# Redesigning an antibody Fv against a MaoC family acyl dehydratase

An arginine stood on a strand at the binding site, a positive charge on a surface otherwise rich in aspartate and glutamate. It belonged to the target, an acyl dehydratase of the MaoC family. All structures and binding effects described here were computed, not measured.

Target sequence: MTTYFEDRSEGDTDRFGSYHVTEAEIVEFATTYDPQWFHTDPVRAESASIYGRLIASGWHTAAMTMRMLVDHRLRDAKALGALGVDDLRWPNPVFPGETLSVETEVVETRRSEGAPERGIVRTDVRTVDDTDETKLEMTPIVLYASREA

Starting Fv: VH: EVQLQESGPSLVKPSQTLSLTCSVTGDSNKNGGSSWIRKFPGNKLEYMGYIMKKGTTLYHPSLKSRISITRDTSKNQHYLQLSSVTTEDTATYYCANDRPFYWGEGTLVTVSA VL: DIVLTQSPATLSVTPGDSVSLSCRASQSIKNSLHWYQQKSHESPRLLIKYMSKLESGIPSRFSGSGSGTDFTLSINSVETEDFGMYFCQQQDEYPTTFGGGTKLEIK

The two are predicted to dock like this:
Amino acid sequence: MTTYFEDRSEGDTDRFGSYHVTEAEIVEFATTYDPQWFHTDPVRAESASIYGRLIASGWHTAAMTMRMLVDHRLRDAKALGALGVDDLRWPNPVFPGETLSVETEVVETRRSEGAPERGIVRTDVRTVDDTDETKLEMTPIVLYASREA
Amino acid sequence: EVQLQESGPSLVKPSQTLSLTCSVTGDSNKNGGSSWIRKFPGNKLEYMGYIMKKGTTLYHPSLKSRISITRDTSKNQHYLQLSSVTTEDTATYYCANDRPFYWGEGTLVTVSA
Amino acid sequence: DIVLTQSPATLSVTPGDSVSLSCRASQSIKNSLHWYQQKSHESPRLLIKYMSKLESGIPSRFSGSGSGTDFTLSINSVETEDFGMYFCQQQDEYPTTFGGGTKLEIK
């Protein structure tokens, strides 16, 4: 079902996804985009990192979060693009072998002034593991097409 | 170790509100109770809803007009209220963590005149 | 809602037999499938998370496999303590849903 601006209401909550994180993908992502040793070198991370293990780049956690948002909600949405992300945080690291899921709450909807064809939706996003430990928080600002254009 | 215990009346009359309490003891910091599930006669399970860490709720759509899940974090308790009950709400009610990987012992609630 | 269909409804076996229990989803749930055991007068006990991850404290005779829509719980050499109900659960989409269960009973 296609989701338009009018289908989002402040206070709407949701939960979805199961993203299994592997060591191989952590190294692959970080080798390309964030090649710090605690993201790319499992042996050195185990012996020398403050976490004692390889950890995913925070940007990789954001990418995995975005994949779940697309797969479960945005693929069938009339999202026109993002205007930004507020309050991005990485409270806890992501380790190999963890499984991630997403919880959301719509915190603001407003129609663009003078433009009945679109509106802005701000959504609180929390990415968690299977013990409910928060790995990422952010508030994307997404522009949606209106059904009434 | 986390322990979950349901409490409340075992008999409720039709049209009344079913009210249950979940008490959580032990290490509840990460795996405390936050959801309610019920098991109907015939072994059908229904995830009724849960309350997020920040206090907002997510309810099963079929129950959204009748259900309320709340909590008192100072007492390590969360509560289920289900209004306008009928005999079809007779079930064993469990509290659990949000997945729900870890379940309480369950309490049978019978709705009968 | 995602429907989970478990088969068979009842499976009668002798201790020492190896068995497989099936759970089929109405749409892909990737690997977001959990298995529970519930014995008489007990609450459900988690056996396997995310299709194949054995929960701590669960005997290695239990294993899970599958993909997408078709999932299997296997018990290698059933022991007398294994008789009871088995449920699958999906957590890919809200609301999370459960299968109707398979009763494993002594022949």

Binder residues are marked HC (heavy chain) or LC (light chain), and unmarked residues are the target's. Numbering is sequential along each chain and follows no antibody scheme. Each mutant was made from the incumbent, the best design so far.

In the starting model, that arginine, Arg15, met HC Tyr50 and HC Asp98. CDR-H2 faced Glu103, Glu105 and Asp124, while the LC reached Ser18, His72 and Asp130.

## 1. HC N31D and HC T56D

This pair was predicted to bind far worse than the starting design. HC Asn31 in CDR-H1 had only grazed Thr131, while HC Thr56 in CDR-H2 had rested against Glu105. The mutant could not be placed reliably. Added negative charge near Glu105 was a plausible cause, although neither mutation was tested alone.

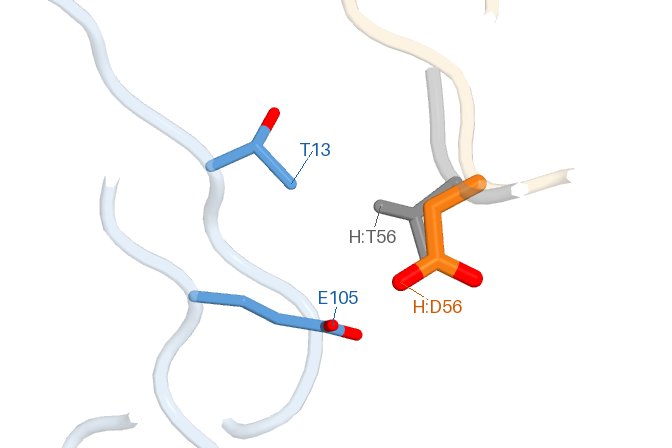
HC T56D is overlaid on the earlier pose, with the old side chain gray, the new one orange, and target Thr13 and Glu105 blue. In every panel, a dashed line is a polar contact in that particular model; some don't hold up in repeat predictions, and the text doesn't count them.

## 2. LC S32Q and LC K53Y

Predicted affinity was far lower with LC S32Q and K53Y. LC Ser32 in CDR-L1 had brushed Ser18, and LC Lys53 in CDR-L2 had hydrogen-bonded to His20, Thr99 and the Gly97 backbone. No trustworthy pose emerged. Tyrosine may have been unable to replace the flexible lysine donor, but the longer glutamine could also have interfered.

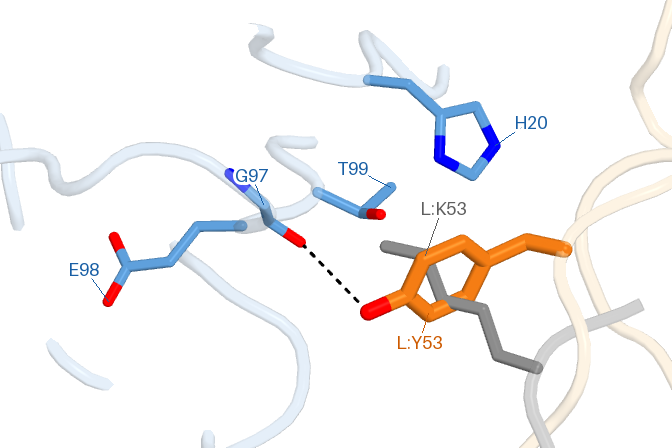
LC K53Y is shown with target His20, Gly97, Glu98 and Thr99.

## 3. LC Y94F

LC Y94F was predicted to improve binding, and this mutant became the incumbent. The CDR-L3 tyrosine had lightly touched Asp14 and Arg15. Without its hydroxyl, the ring grazed only Arg15, and HC Asp98 also stopped packing against that arginine. These contacts did not explain the gain.

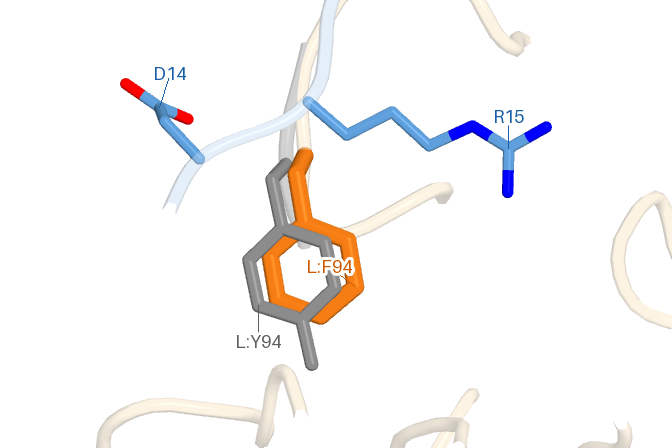
LC Y94F is shown beside target Asp14 and Arg15.

## 4. HC D98I

HC D98I was predicted to weaken binding greatly. The CDR-H3 aspartate had formed a salt bridge with Arg15, despite lying near the like charges of Glu103 and Asp132. With isoleucine, the complex had no dependable pose. A branched hydrocarbon would relieve the repulsion, but probably left these charged groups without a polar partner.

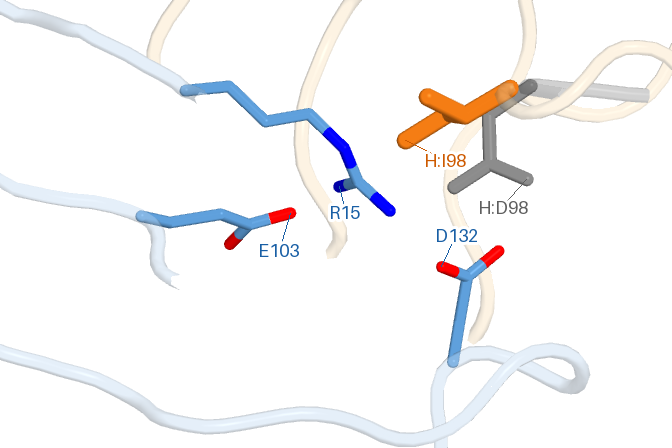
HC D98I is shown among target Arg15, Glu103 and Asp132.

## 5. LC Y50N and LC F94Y

This double mutant underperformed in silico. LC Tyr50 in CDR-L2 had lain against Thr99 and Asp130; the smaller asparagine packed against and hydrogen-bonded to Thr99 but lost Asp130. The restored LC Tyr94 again skimmed Asp14 and Arg15, and HC Leu58 lost its packing against Arg15. Because F94Y undid an earlier gain, the cost of Y50N itself remained uncertain.

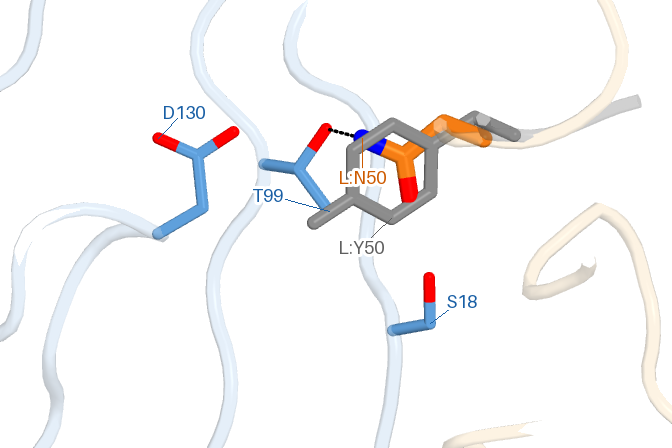
LC Y50N is shown with target Ser18, Thr99 and Asp130.

## 6. LC Q91N

With LC Q91N, the Fv was predicted to bind worse. Both amides made only glancing contact with Gly17 from CDR-L3. Elsewhere, LC Lys53 gained a hydrogen bond to His20, while HC Phe101 lost its packing against Asp130. Shortening the side chain may therefore have acted indirectly, by shifting neighboring loops.

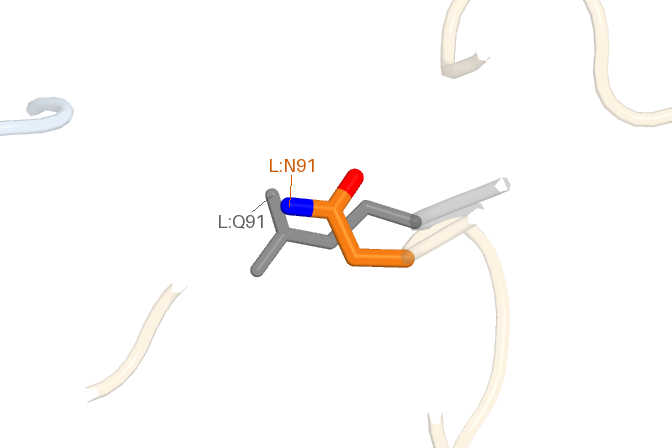
LC Q91N is shown with no target residue near enough to draw.

## 7. HC G33F

HC G33F was predicted to impair binding severely. The CDR-H1 glycine had just reached Asp132, and the mutant yielded no convincing complex. A phenyl ring may not have fitted against this charged patch, or the loop may have needed glycine's backbone freedom.

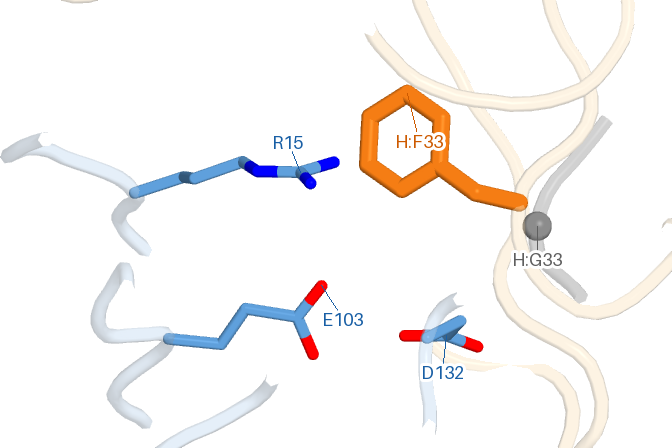
HC G33F is overlaid on the earlier pose near target Arg15, Glu103 and Asp132.

## 8. HC R99P

Predicted affinity was essentially unchanged by HC R99P, so the incumbent stayed. The CDR-H3 arginine had hydrogen-bonded to Ser101 and the Asp129 backbone and packed against Asp130, but sat near the positive Arg15. Proline kept only the packing. HC Tyr50 also lost its hydrogen bond to Arg15, while HC Asp98 no longer lay close to Glu103 and Asp132. Reduced repulsion may have offset the lost bonds.

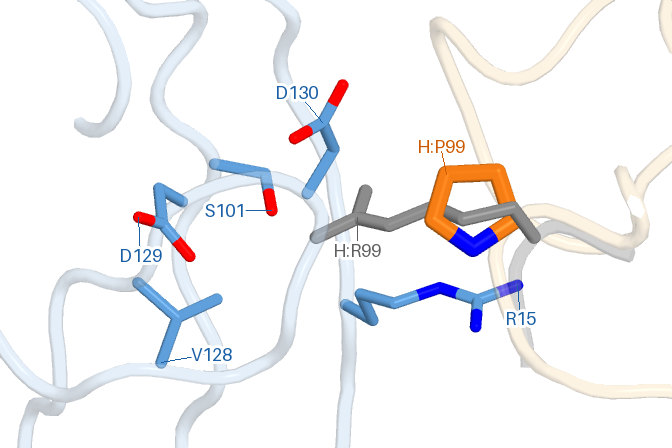
HC R99P is shown with target Arg15, Ser101, Asp129 and Asp130.

## 9. LC K49R and LC F94P

Together, LC K49R and F94P were predicted to bind far worse. Framework residue LC Lys49 had formed a salt bridge with Asp130, and LC Phe94 had grazed Arg15. The mutant's placement was unresolved. Arginine preserved the charge but changed its reach and shape, while proline could have distorted CDR-L3; either might have been responsible.

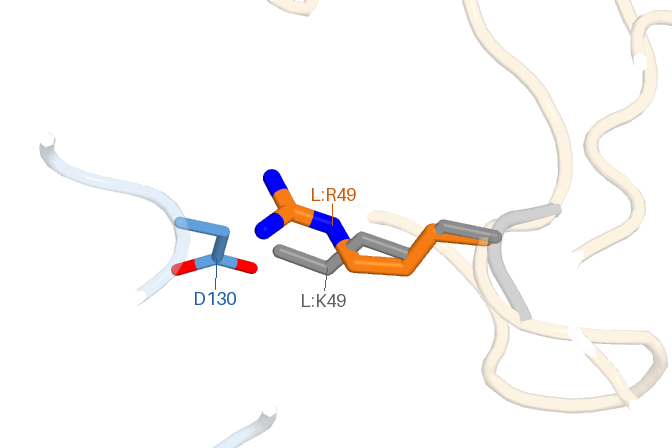
LC K49R is overlaid on the earlier pose beside target Asp130.

## 10. HC G32R and HC D98S

This pair was predicted to strengthen binding, and both mutations were carried forward. In CDR-H1, HC G32R merely traded a faint contact with Asp132 for one with Thr131. HC Ser98 replaced the salt bridge to Arg15 with backbone and side-chain hydrogen bonds, and also bonded to Asp132. Elsewhere, HC Arg99 gained a salt bridge to Asp132, HC Thr56 hydrogen-bonded to Glu105, and HC Lys54 packed against Arg126.

A neutral hydroxyl can both donate and accept hydrogen bonds, which plausibly suited a spot between opposite charges. The serine's contribution was not isolated, however.

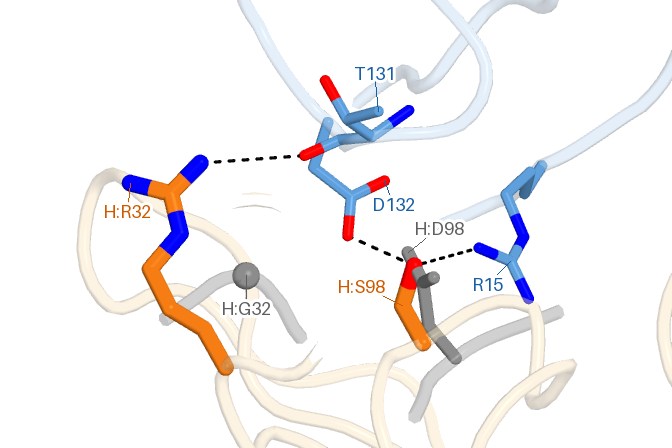
HC D98S and HC G32R are shown with target Arg15, Thr131 and Asp132.

## 11. LC D92Y and LC F94T

The mutant carrying LC D92Y and F94T outperformed the incumbent in silico and replaced it. In CDR-L3, LC Tyr92 kept the aspartate's backbone hydrogen bond to Gly17 and added packing against Ser18 and His72. LC Phe94 had by then acquired a backbone hydrogen bond to Arg15, whereas threonine only brushed Asp14, Arg15 and Arg73.

LC Lys30 gained a salt bridge to Asp71 and LC Glu93 packed against His72, although the recent contacts of HC Lys54 with Arg126 and HC Thr56 with Glu105 disappeared. Broader contact around His72 may have outweighed the losses, but neither mutation could be credited alone.

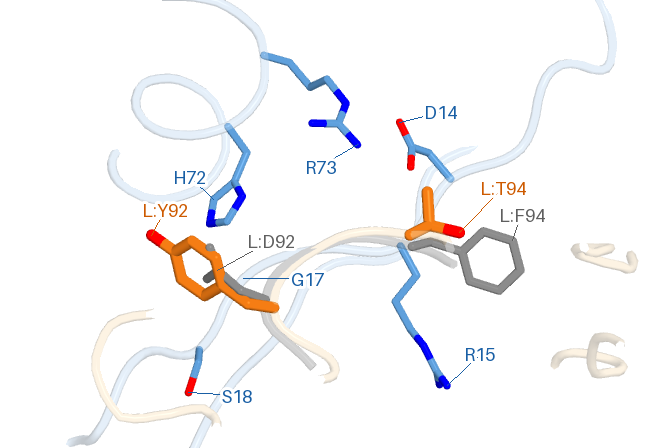
LC D92Y and LC F94T are shown with target Arg15, Gly17, Ser18, His72 and Arg73.

## 12. LC S32A and LC T96D

Predicted affinity was lower after LC S32A and T96D. The alanine skimmed Ser18 as serine had. LC Thr96 in CDR-L3 had made no consistent target contact, whereas aspartate formed a salt bridge with Arg15. HC Arg32 and the HC Gly33 backbone gained contacts with Asp132, but HC Tyr50 lost its hydrogen bond to Arg15. The new carboxylate may have competed for an arginine that already had partners.

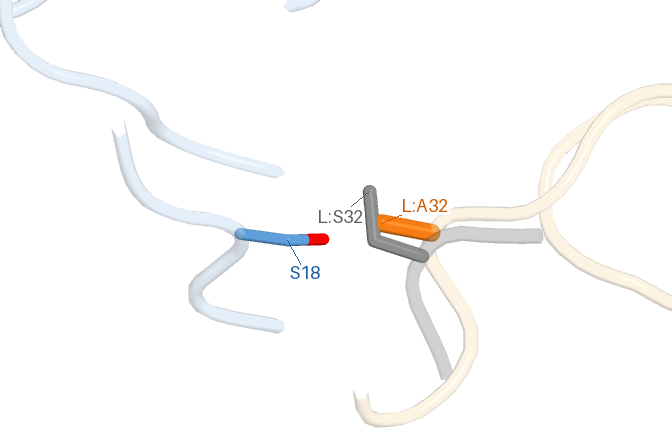
LC S32A is shown beside target Ser18.

## 13. LC I29V and LC T96D

LC I29V with T96D was predicted to impair binding. Neither LC position 29, in CDR-L1, nor LC position 96 engaged the target steadily before or after. The HC Gly33 backbone bonded to Asp132 and HC Arg99 packed against Arg15. However, HC Lys54 lost its salt bridge to Asp124, HC Leu58 its packing against Thr13, and HC Ser98 a hydrogen bond to Arg15. Suspicion fell on T96D, shared with the previous mutant, though it was never tested alone.

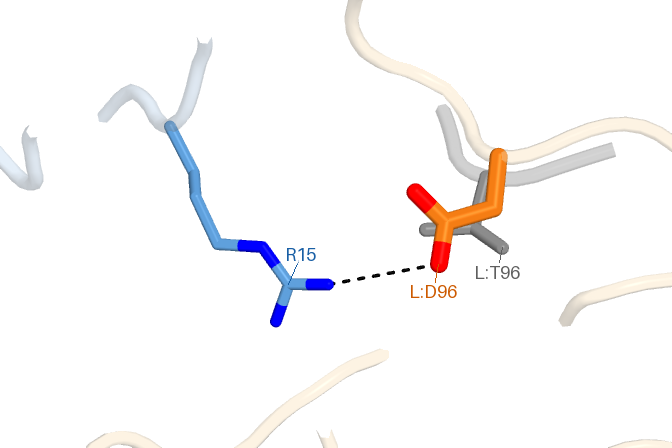
LC T96D is shown with target Arg15.

## 14. HC L58I and HC S98I

This double mutant underperformed by a wide margin in silico. HC Ile58 in CDR-H2 covered Thr13, Asp14 and Arg15 as leucine had. HC Ile98 lost serine's hydrogen bonds and only grazed Arg15, Asp130 and Asp132. HC Lys54 lost its bridge to Asp124 and HC Phe101 its packing against Asp130; new contacts from HC Arg32, HC Thr56 and LC Thr94 did not compensate. Together with mutant 4, this suggested that HC position 98 needed a polar side chain.

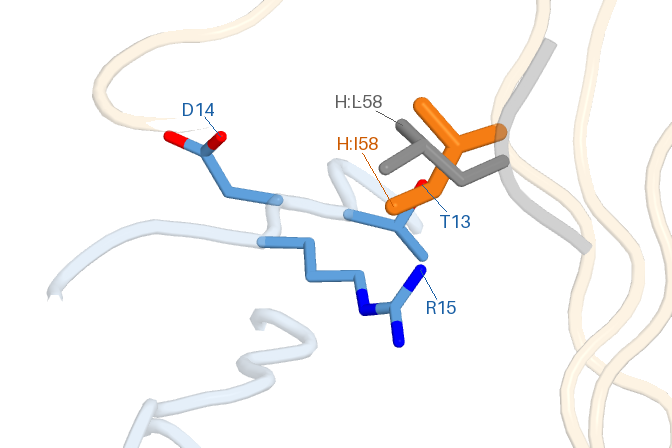
HC L58I is shown with target Thr13, Asp14 and Arg15.

## 15. HC R99K and LC K53T

HC R99K with LC K53T was predicted to weaken binding sharply. HC Arg99 had engaged Ser101, Asp129, Asp130 and Asp132, and LC Lys53 had hydrogen-bonded to His20. No reliable pose was found. Proline's earlier tolerance at HC position 99 pointed toward the loss of LC Lys53. However, the arginine had since gained its Asp132 salt bridge, so either mutation could have mattered.

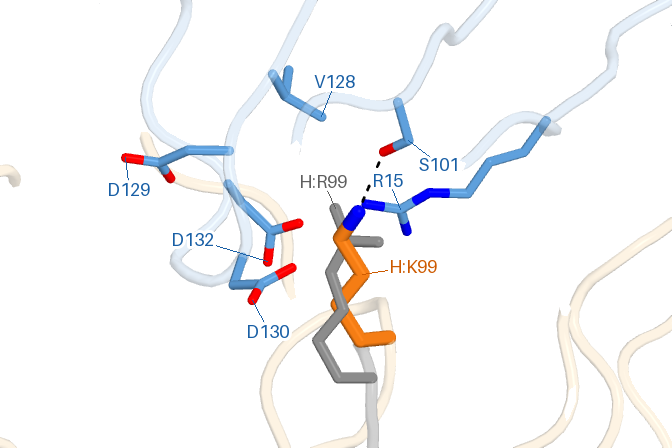
HC R99K is shown with target Arg15, Ser101, Asp129, Asp130 and Asp132.

## The final design and what the target favored

Mutant 11 was the best overall and was predicted to bind far better than the start, with a confidently modelled interface. It carried HC G32R, HC D98S, LC D92Y and LC Y94T, the last reached by way of phenylalanine.

Final Fv: VH: EVQLQESGPSLVKPSQTLSLTCSVTGDSNKNRGSSWIRKFPGNKLEYMGYIMKKGTTLYHPSLKSRISITRDTSKNQHYLQLSSVTTEDTATYYCANSRPFYWGEGTLVTVSA VL: DIVLTQSPATLSVTPGDSVSLSCRASQSIKNSLHWYQQKSHESPRLLIKYMSKLESGIPSRFSGSGSGTDFTLSINSVETEDFGMYFCQQQYETPTTFGGGTKLEIK

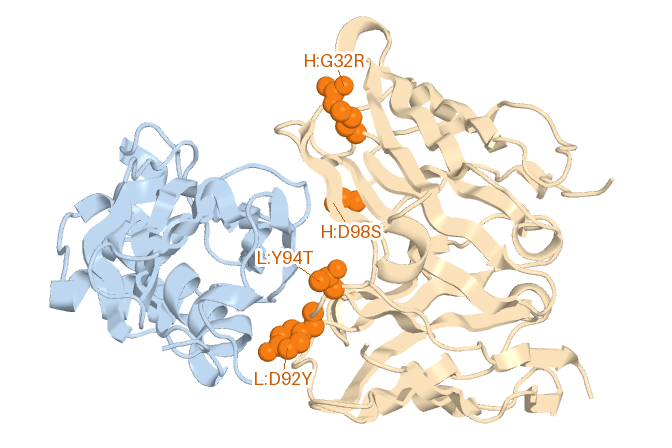
The final complex is shown with the target pale blue, the binder pale orange, and side chains that differ from the start as orange spheres.

The predictions favored neutral partners around Arg15: a small hydrogen-bonding side chain at HC position 98, supported by HC Tyr50 and the packing of HC Leu58. Positive residues met the surrounding acids, with HC Lys54 at Glu105 and Asp124, LC Lys49 at Asp130, and LC Lys30 at Asp71. HC Arg99 met Asp132, although proline had matched it in an earlier background. The favored LC also placed Tyr50 against Thr99 and Asp130, Tyr92 against Ser18 and His72, and its long Lys53 donor at His20.

The predictions disfavored isoleucine at HC position 98, a bulky ring at HC Gly33, and shortening LC Gln91. With less certainty, because those mutations came in pairs, they also argued against replacing LC Lys53 or adding aspartate at HC position 56 or LC position 96, even when the latter offered Arg15 a salt bridge.